Changes to a minibinder against an Adhaeribacter DUF5329 domain-containing protein

Target sequence: MHKLFTFTFALLLTGWSQQVMAQQGKTGGIKPATVSARKLTEDQKIEHLINYIRGLEGATFIRNGSEYSAKAAAEHLELKRKNAGSRIKTARQFIDNLASESSMSGKKYQIRMKEGKTYFSRELLLKELERIEK

Starting binder, 66 residues: MRELTPEELAREFRIIMGILLTDYVFDNYPVGTREEYEEAVARLSDEEWEEVYRRARRVFEREVLA

The site centred on a target helix carrying Glu75, His76, Leu79, Lys80 and Asn83, flanked by loops bearing Asn64, Arg87 and Ser102 to Met104. The binder's first helix lay across it, with further contacts from the second and third helices. All structures and outcomes here were computed, not measured, and may not reflect real binding. Each trial was made on, and compared with, the best design so far, called the baseline.

Trial 1. The binder was modified with tryptophan in place of Val52, and its predicted affinity fell. This third-helix valine had only grazed the target's Met104, whereas tryptophan rested against target Phe9. Binder Tyr29 and Arg55 lost hydrogen bonds to the target, suggesting that the bulky ring disturbed the fit elsewhere. Valine stayed.

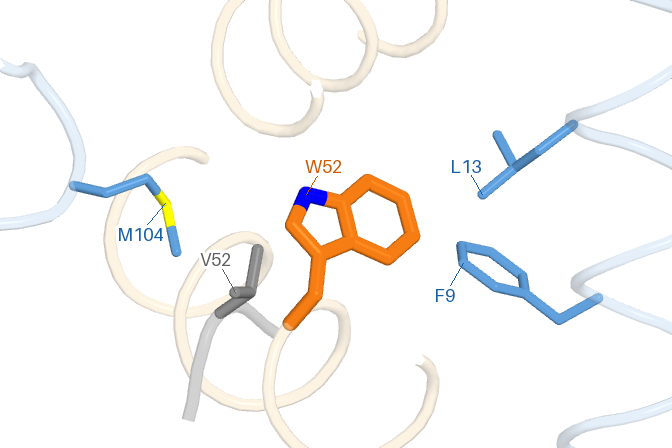
Tryptophan (orange) in place of binder Val52 (gray), with target Phe9, Leu13 and Met104 in blue. Dashes in these pictures mark polar contacts in a single prediction; the text goes by what most predictions agree on, which may be fewer bonds.

Trial 2. In the modelled complex, the variant with glutamate in place of Asp27 bound more favorably than the baseline. Near the end of the first helix, aspartate had contacted target Asn64 and hydrogen-bonded to Ser102. Glutamate left Asn64 and bonded to both Ser102 and Tyr109, probably because its extra carbon carried the carboxylate further toward these hydroxyls. The change was carried forward.

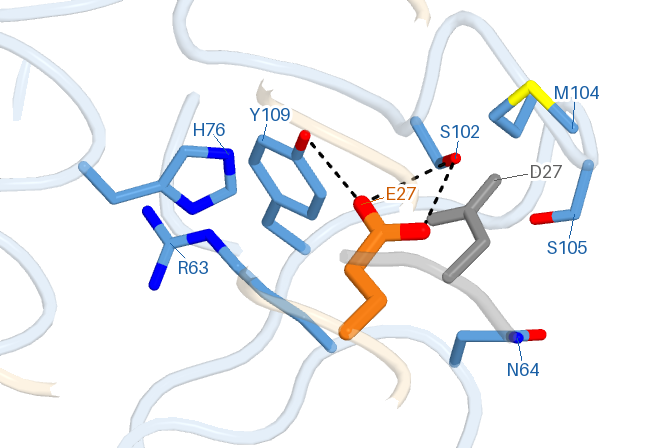
Glutamate in place of binder Asp27, with target Asn64, Ser102 and Tyr109.

Trial 3. The variant with lysine in place of Arg11 and phenylalanine in place of Arg55 was predicted to bind far worse. First-helix position 11 went from no lasting contact to brushing target Ser86. In the third helix, phenylalanine still lay against target Met104 but could not replace arginine's hydrogen bonds to the backbone of Ser103 and Met104. The binder shifted, and neither change was kept.

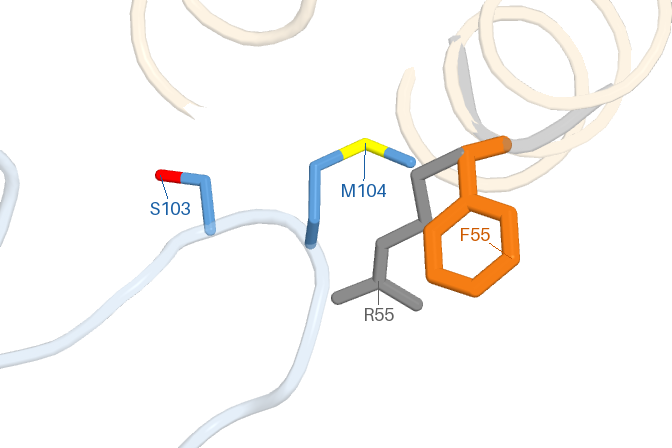
Phenylalanine in place of binder Arg55, with target Ser103 and Met104 and the old binder overlaid on the new pose.

Trial 4. Aspartate in place of Glu12 and arginine in place of Glu27: predicted binding went sharply down against the baseline. First-helix position 12 kept its salt bridge to target Arg87. Arginine at 27 leaned on target Asn64 and gave up the bonds to Ser102 and Tyr109 as the binder moved. The charge reversal seemed the likelier cause, though it was not tested alone. Both changes were dropped.

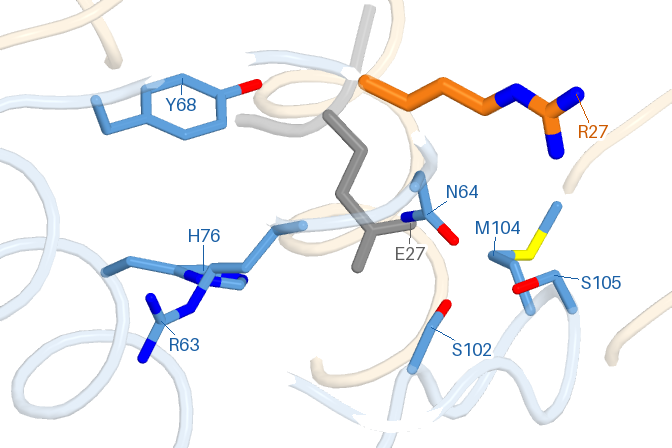
Arginine in place of binder Glu27, with target Arg63, Asn64 and Ser102.

Trial 5. With phenylalanine in place of Leu9 and lysine in place of Arg55, the binder was expected to grip about the same. Neither residue at first-helix position 9 engaged the target steadily. Lysine stayed against target Met104 without arginine's bonds to the loop backbone, so losing those bonds probably did not by itself explain trial 3. The baseline stood.

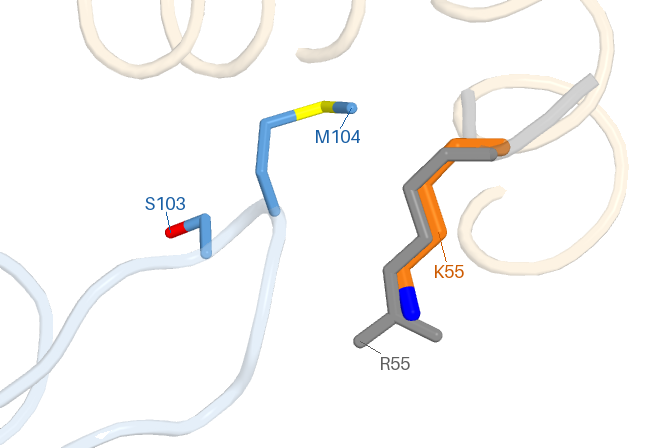
Lysine in place of binder Arg55, with target Ser103 and Met104.

Trial 6. Proline in place of Glu27 left the binder, by prediction, binding far less tightly. No reliable placement on the target emerged. Proline cannot make glutamate's hydrogen bonds to target Ser102 and Tyr109 and, lacking a backbone amide hydrogen, may also have distorted the helix. Glutamate stayed.

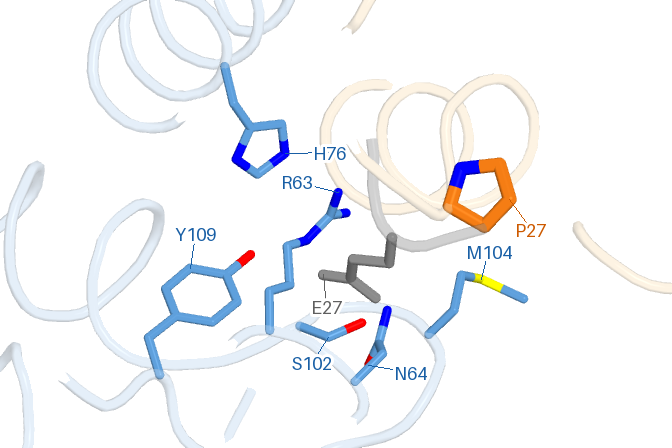
Proline in place of binder Glu27, with target Asn64, Ser102 and Tyr109.

Trial 7. The binder received threonine in place of Phe26, and its computed affinity fell steeply. The first-helix ring had covered target Glu75, His76 and Leu79, a surface that a small polar side chain presumably could not span. The variant's position was too uncertain to assign new contacts, and it was set aside.

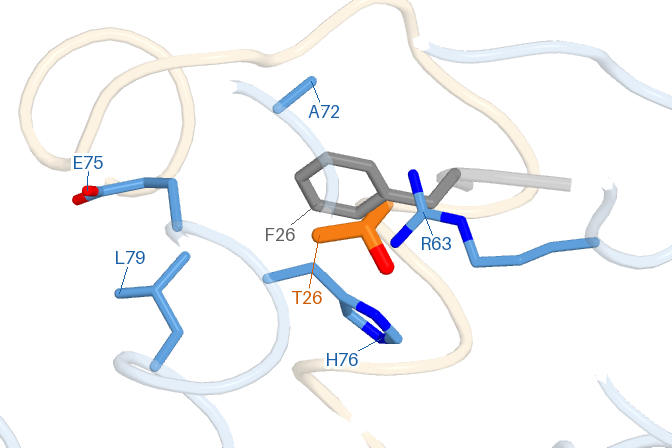
Threonine in place of binder Phe26, with target Glu75, His76 and Leu79.

Trial 8. As modelled, the variant with lysine in place of Ile15 and leucine in place of Thr22 bound more favorably than the baseline. Both sat in the first helix. Position 15 left target Ala84 but stayed against Arg87, while position 22 lost its hydrogen bond to target Asn83 and remained on Leu79 and Lys80. The binder shifted, bringing its Val52 onto target Met104. Leucine may have better suited Leu79 and the hydrocarbon stem of Lys80, although neither change was isolated. Both entered the baseline.

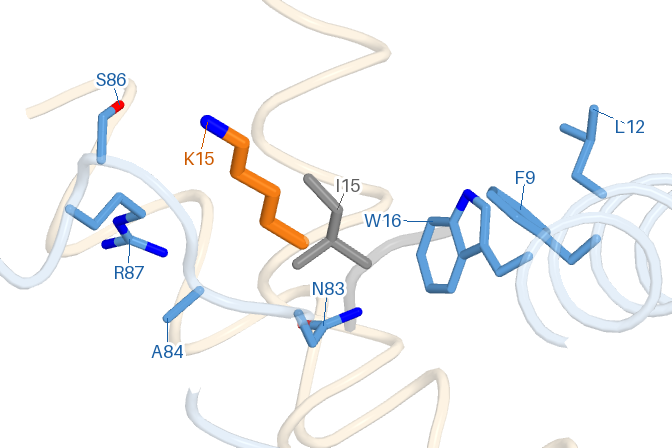
Lysine in place of binder Ile15, with target Ala84, Ser86 and Arg87.

Trial 9. The variant with aspartate in place of Glu27 was predicted to bind worse. The shorter acid kept target Ser102 and picked up Asn64 and Ser105, but lost Arg63, Ser66 and Tyr109. The binder moved, and its Phe26 came off target Glu75 and Leu79. As in trial 2, reach appeared to matter, and glutamate was retained.

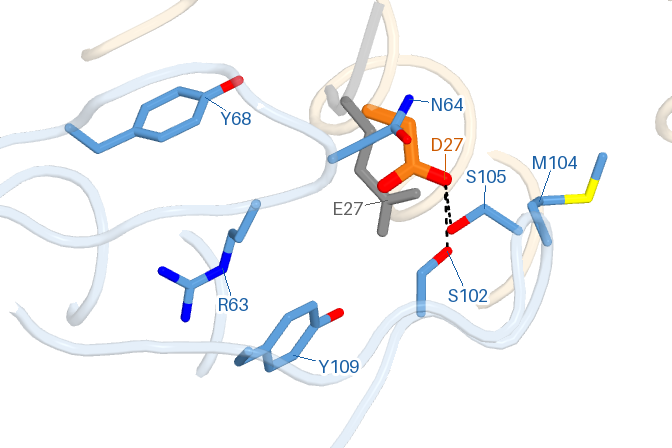
Aspartate in place of binder Glu27, with target Asn64, Ser102, Ser105 and Tyr109.

Trial 10. Tryptophan in place of Lys15 and leucine in place of Phe26: computed binding dropped far below the baseline. Tryptophan touched target Ala84 as well as Arg87. Leucine kept target His76 but traded Glu75 and Leu79 for Lys80, and in the altered pose binder Asp23 lost its hydrogen bond to His76. Removing the ring at 26 was a plausible cause, given trial 7. Neither change was kept.

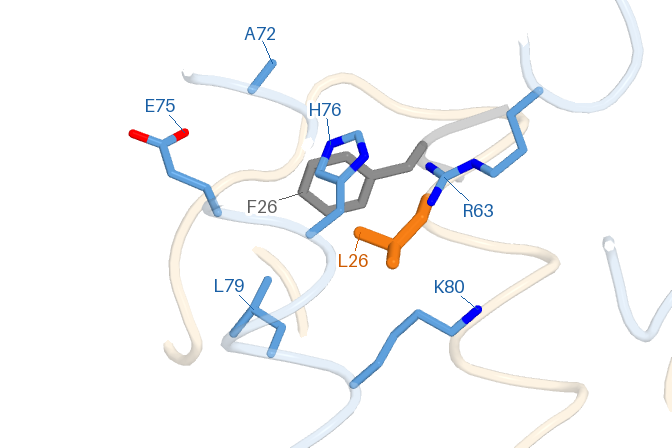
Leucine in place of binder Phe26, with target Glu75, His76, Leu79 and Lys80.

Trial 11. With leucine in place of Glu27, the binder's predicted grip was far weaker. The complex could not be modelled with confidence. Leucine suits helices but has no polar group for target Ser102 and Tyr109, suggesting that this position needed hydrogen bonding as well as a regular backbone. Glutamate stayed.

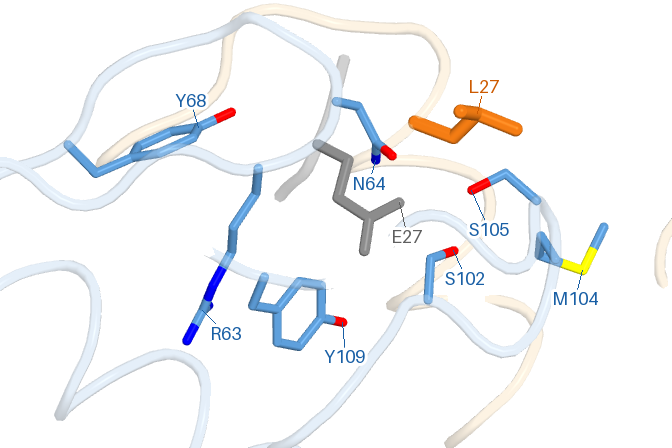
Leucine in place of binder Glu27, with target Arg63, Ser102 and Tyr109.

Trial 12. Glutamine in place of Lys15 was expected to leave the binder binding about as tightly. Like lysine, it lay along target Arg87, and it added a backbone hydrogen bond with Asn83, while binder Glu63 lost its salt bridge to Arg87. A positive charge at 15 thus seemed unnecessary, but the baseline kept lysine.

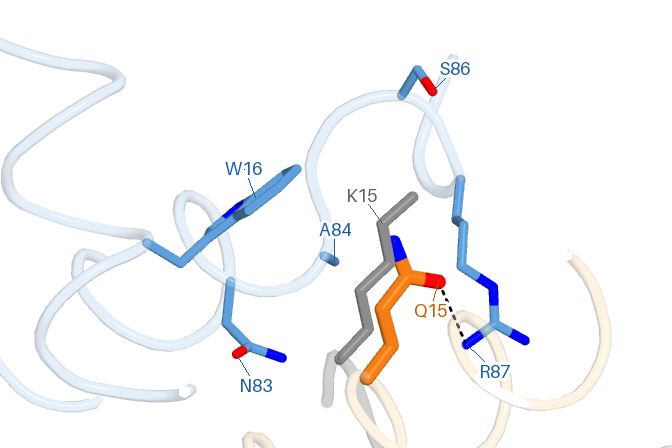
Glutamine in place of binder Lys15, with target Asn83 and Arg87.

Trial 13. The binder was given valine in place of both Leu20 and Leu22, and its predicted affinity rose. First-helix Val20 kept target Met104 but left Ser103, and Val22 still met target Leu79 and Lys80. The binder resettled, its Lys15 reaching target Ala84 and Ser86 and its Ile16 meeting Arg87. The smaller nonpolar side chains may together have let the helix seat better. Both were carried forward.

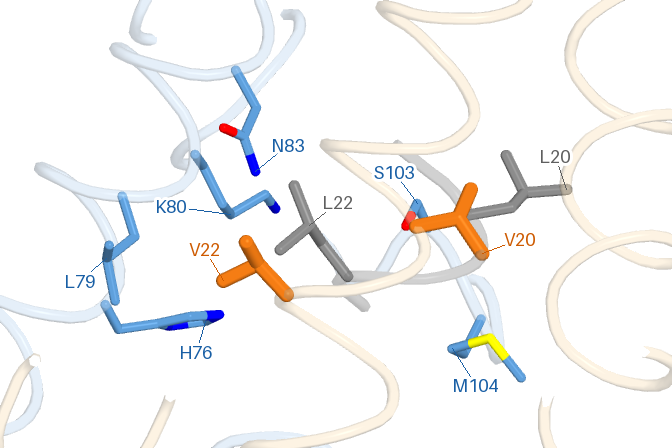
Valines in place of binder Leu20 and Leu22, with target Leu79, Lys80, Ser103 and Met104.

Trial 14. In the computed complex, the variant with lysine in place of Glu12 and tyrosine in place of Phe26 bound far less favorably than the baseline. Tyrosine preserved the contacts with target Tyr68, His76 and Leu79, whereas lysine lost the salt bridge to target Arg87 and found no lasting partner. That pointed to the charge reversal, without excluding a cost from tyrosine's hydroxyl. Both were discarded.

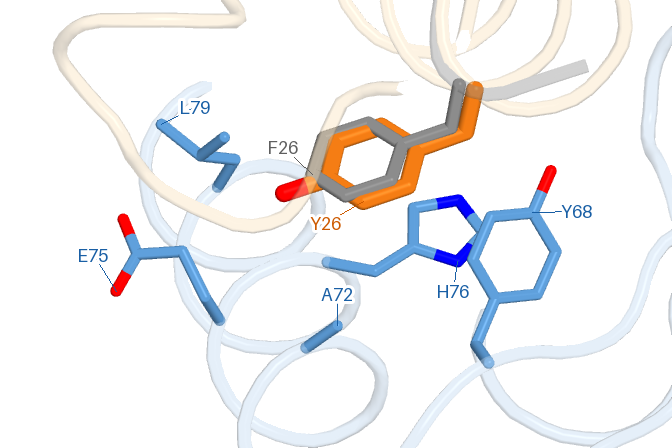
Tyrosine in place of binder Phe26, with target Tyr68, His76 and Leu79.

Trial 15. The variant with methionine in place of Val20 and threonine in place of Val22 was predicted to bind worse. Both kept the valines' partners, with methionine adding target Ser103 and threonine a hydrogen bond to target Asn83. Extra bulk at 20 or polarity at 22 perhaps outweighed these additions. The valines stayed.

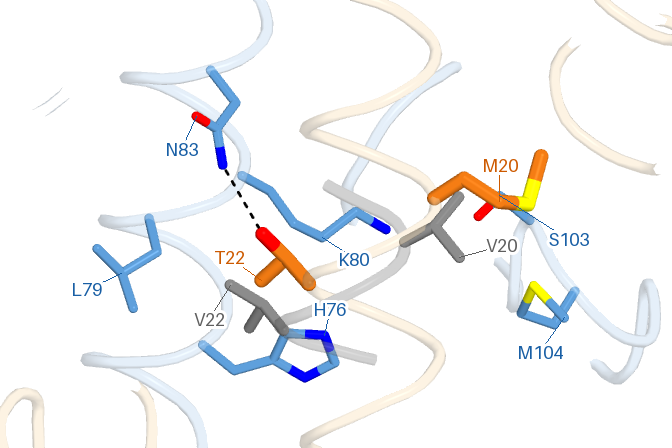
Methionine and threonine in place of binder Val20 and Val22, with target Leu79, Asn83 and Met104.

Trial 16. Phenylalanine in place of Met17 and lysine in place of Arg55: predicted binding was roughly flat against the baseline. First-helix position 17 had no persistent target contact before or after. Lysine again rested on target Met104, giving up the bond to its backbone and the contact with Ser103 at little apparent cost. The baseline was unchanged.

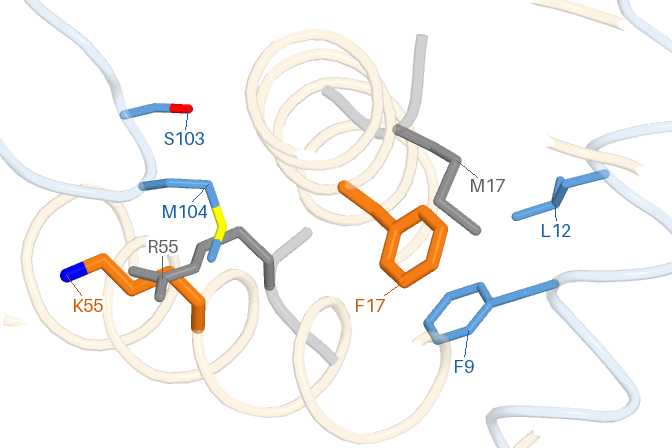
Phenylalanine and lysine in place of binder Met17 and Arg55, with target Phe9, Leu12 and Met104.

Trial 17. With serine in place of Ile19 and aspartate in place of Val22, the modelled binder gripped far worse. Midway along the first helix, serine exchanged isoleucine's packing against target Ala84 and Leu98 for a hydrogen bond to Ser103. Aspartate left target Leu79 and bonded to Asn83. The binder shifted, breaking its Glu12 salt bridge. New polar bonds apparently could not replace the nonpolar packing, and both changes were dropped.

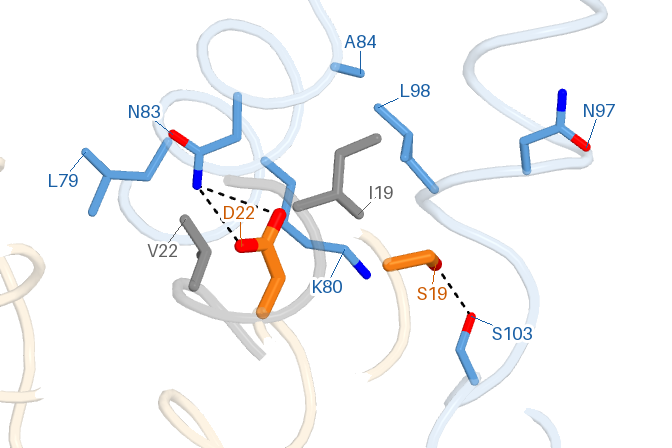
Serine and aspartate in place of binder Ile19 and Val22, with target Leu79, Asn83, Leu98 and Ser103.

Trial 18. Alanine in place of Tyr24 and glutamine in place of Tyr37 were predicted to leave the binder binding much less tightly. First-helix alanine still touched target Met104, but second-helix glutamine only skimmed target Leu79, where tyrosine had rested, and the pose changed. Either ring may have supported the interface or the binder's own fold. Both tyrosines stayed.

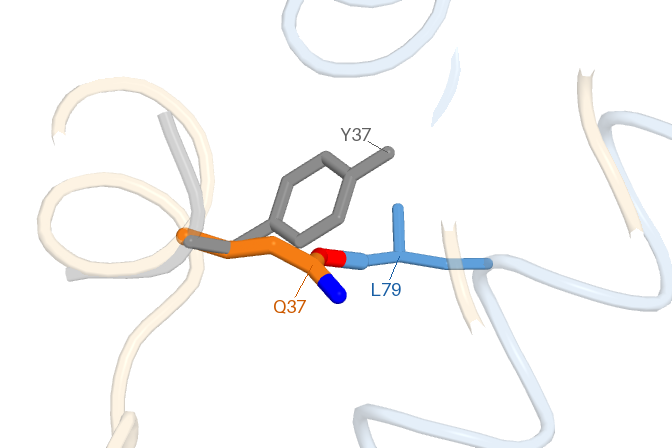
Glutamine in place of binder Tyr37, with target Leu79 and the old binder overlaid on the new pose.

Trial 19. The binder was altered with arginine in place of Lys15 and alanine in place of Val20, and its expected affinity fell. Arginine lost the hydrogen bond to target Ser86 and brought its positive charge close to target Arg87, while alanine scarcely reached target Met104. Repulsion, thinner packing or both could have been responsible. Neither change was kept.

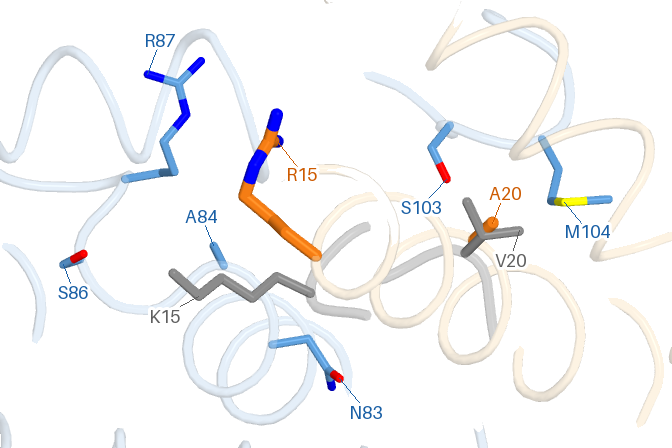
Arginine and alanine in place of binder Lys15 and Val20, with target Ser86, Arg87 and Met104.

The best design came from trial 13 and differed from the start by Lys15, Val20, Val22 and Glu27. It was predicted to bind far better than the starting binder, with a confidently modelled interface.

Final sequence: MRELTPEELAREFRKIMGIVLVDYVFENYPVGTREEYEEAVARLSDEEWEEVYRRARRVFEREVLA

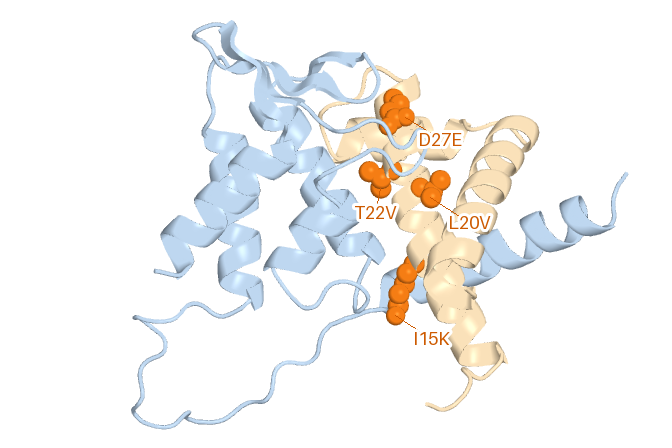
The final complex, with the target pale blue, the binder pale orange and side chains differing from the start as orange spheres.

The predictions favored a first helix with a nonpolar middle and acids toward both ends. The clearest evidence, from single changes, supported glutamate at binder position 27, facing target Ser102, and phenylalanine at 26, over target His76 and Leu79. In the final pose Glu27 bonded to target Asn64 and Ser102, so its earlier partner Tyr109 appeared dispensable to it. Binder Asp23, never varied, bonded to target His76, Lys80, Ser103 and Tyr109.

Paired changes suggested keeping an acid at binder position 12 for target Arg87, isoleucine at 19 for Ala84 and Leu98, valines at 20 and 22 for Met104 and Leu79, and tyrosines at 24 and 37. Glutamine at 15 and lysine at 55 were tolerated. The predictions disfavored a shorter, nonpolar or positive residue at 27, loss of the ring at 26 and tryptophan at 52. With less certain attribution, they also disfavored lysine at 12, polar residues at 19 and 22, and side chains larger or smaller than valine at 20.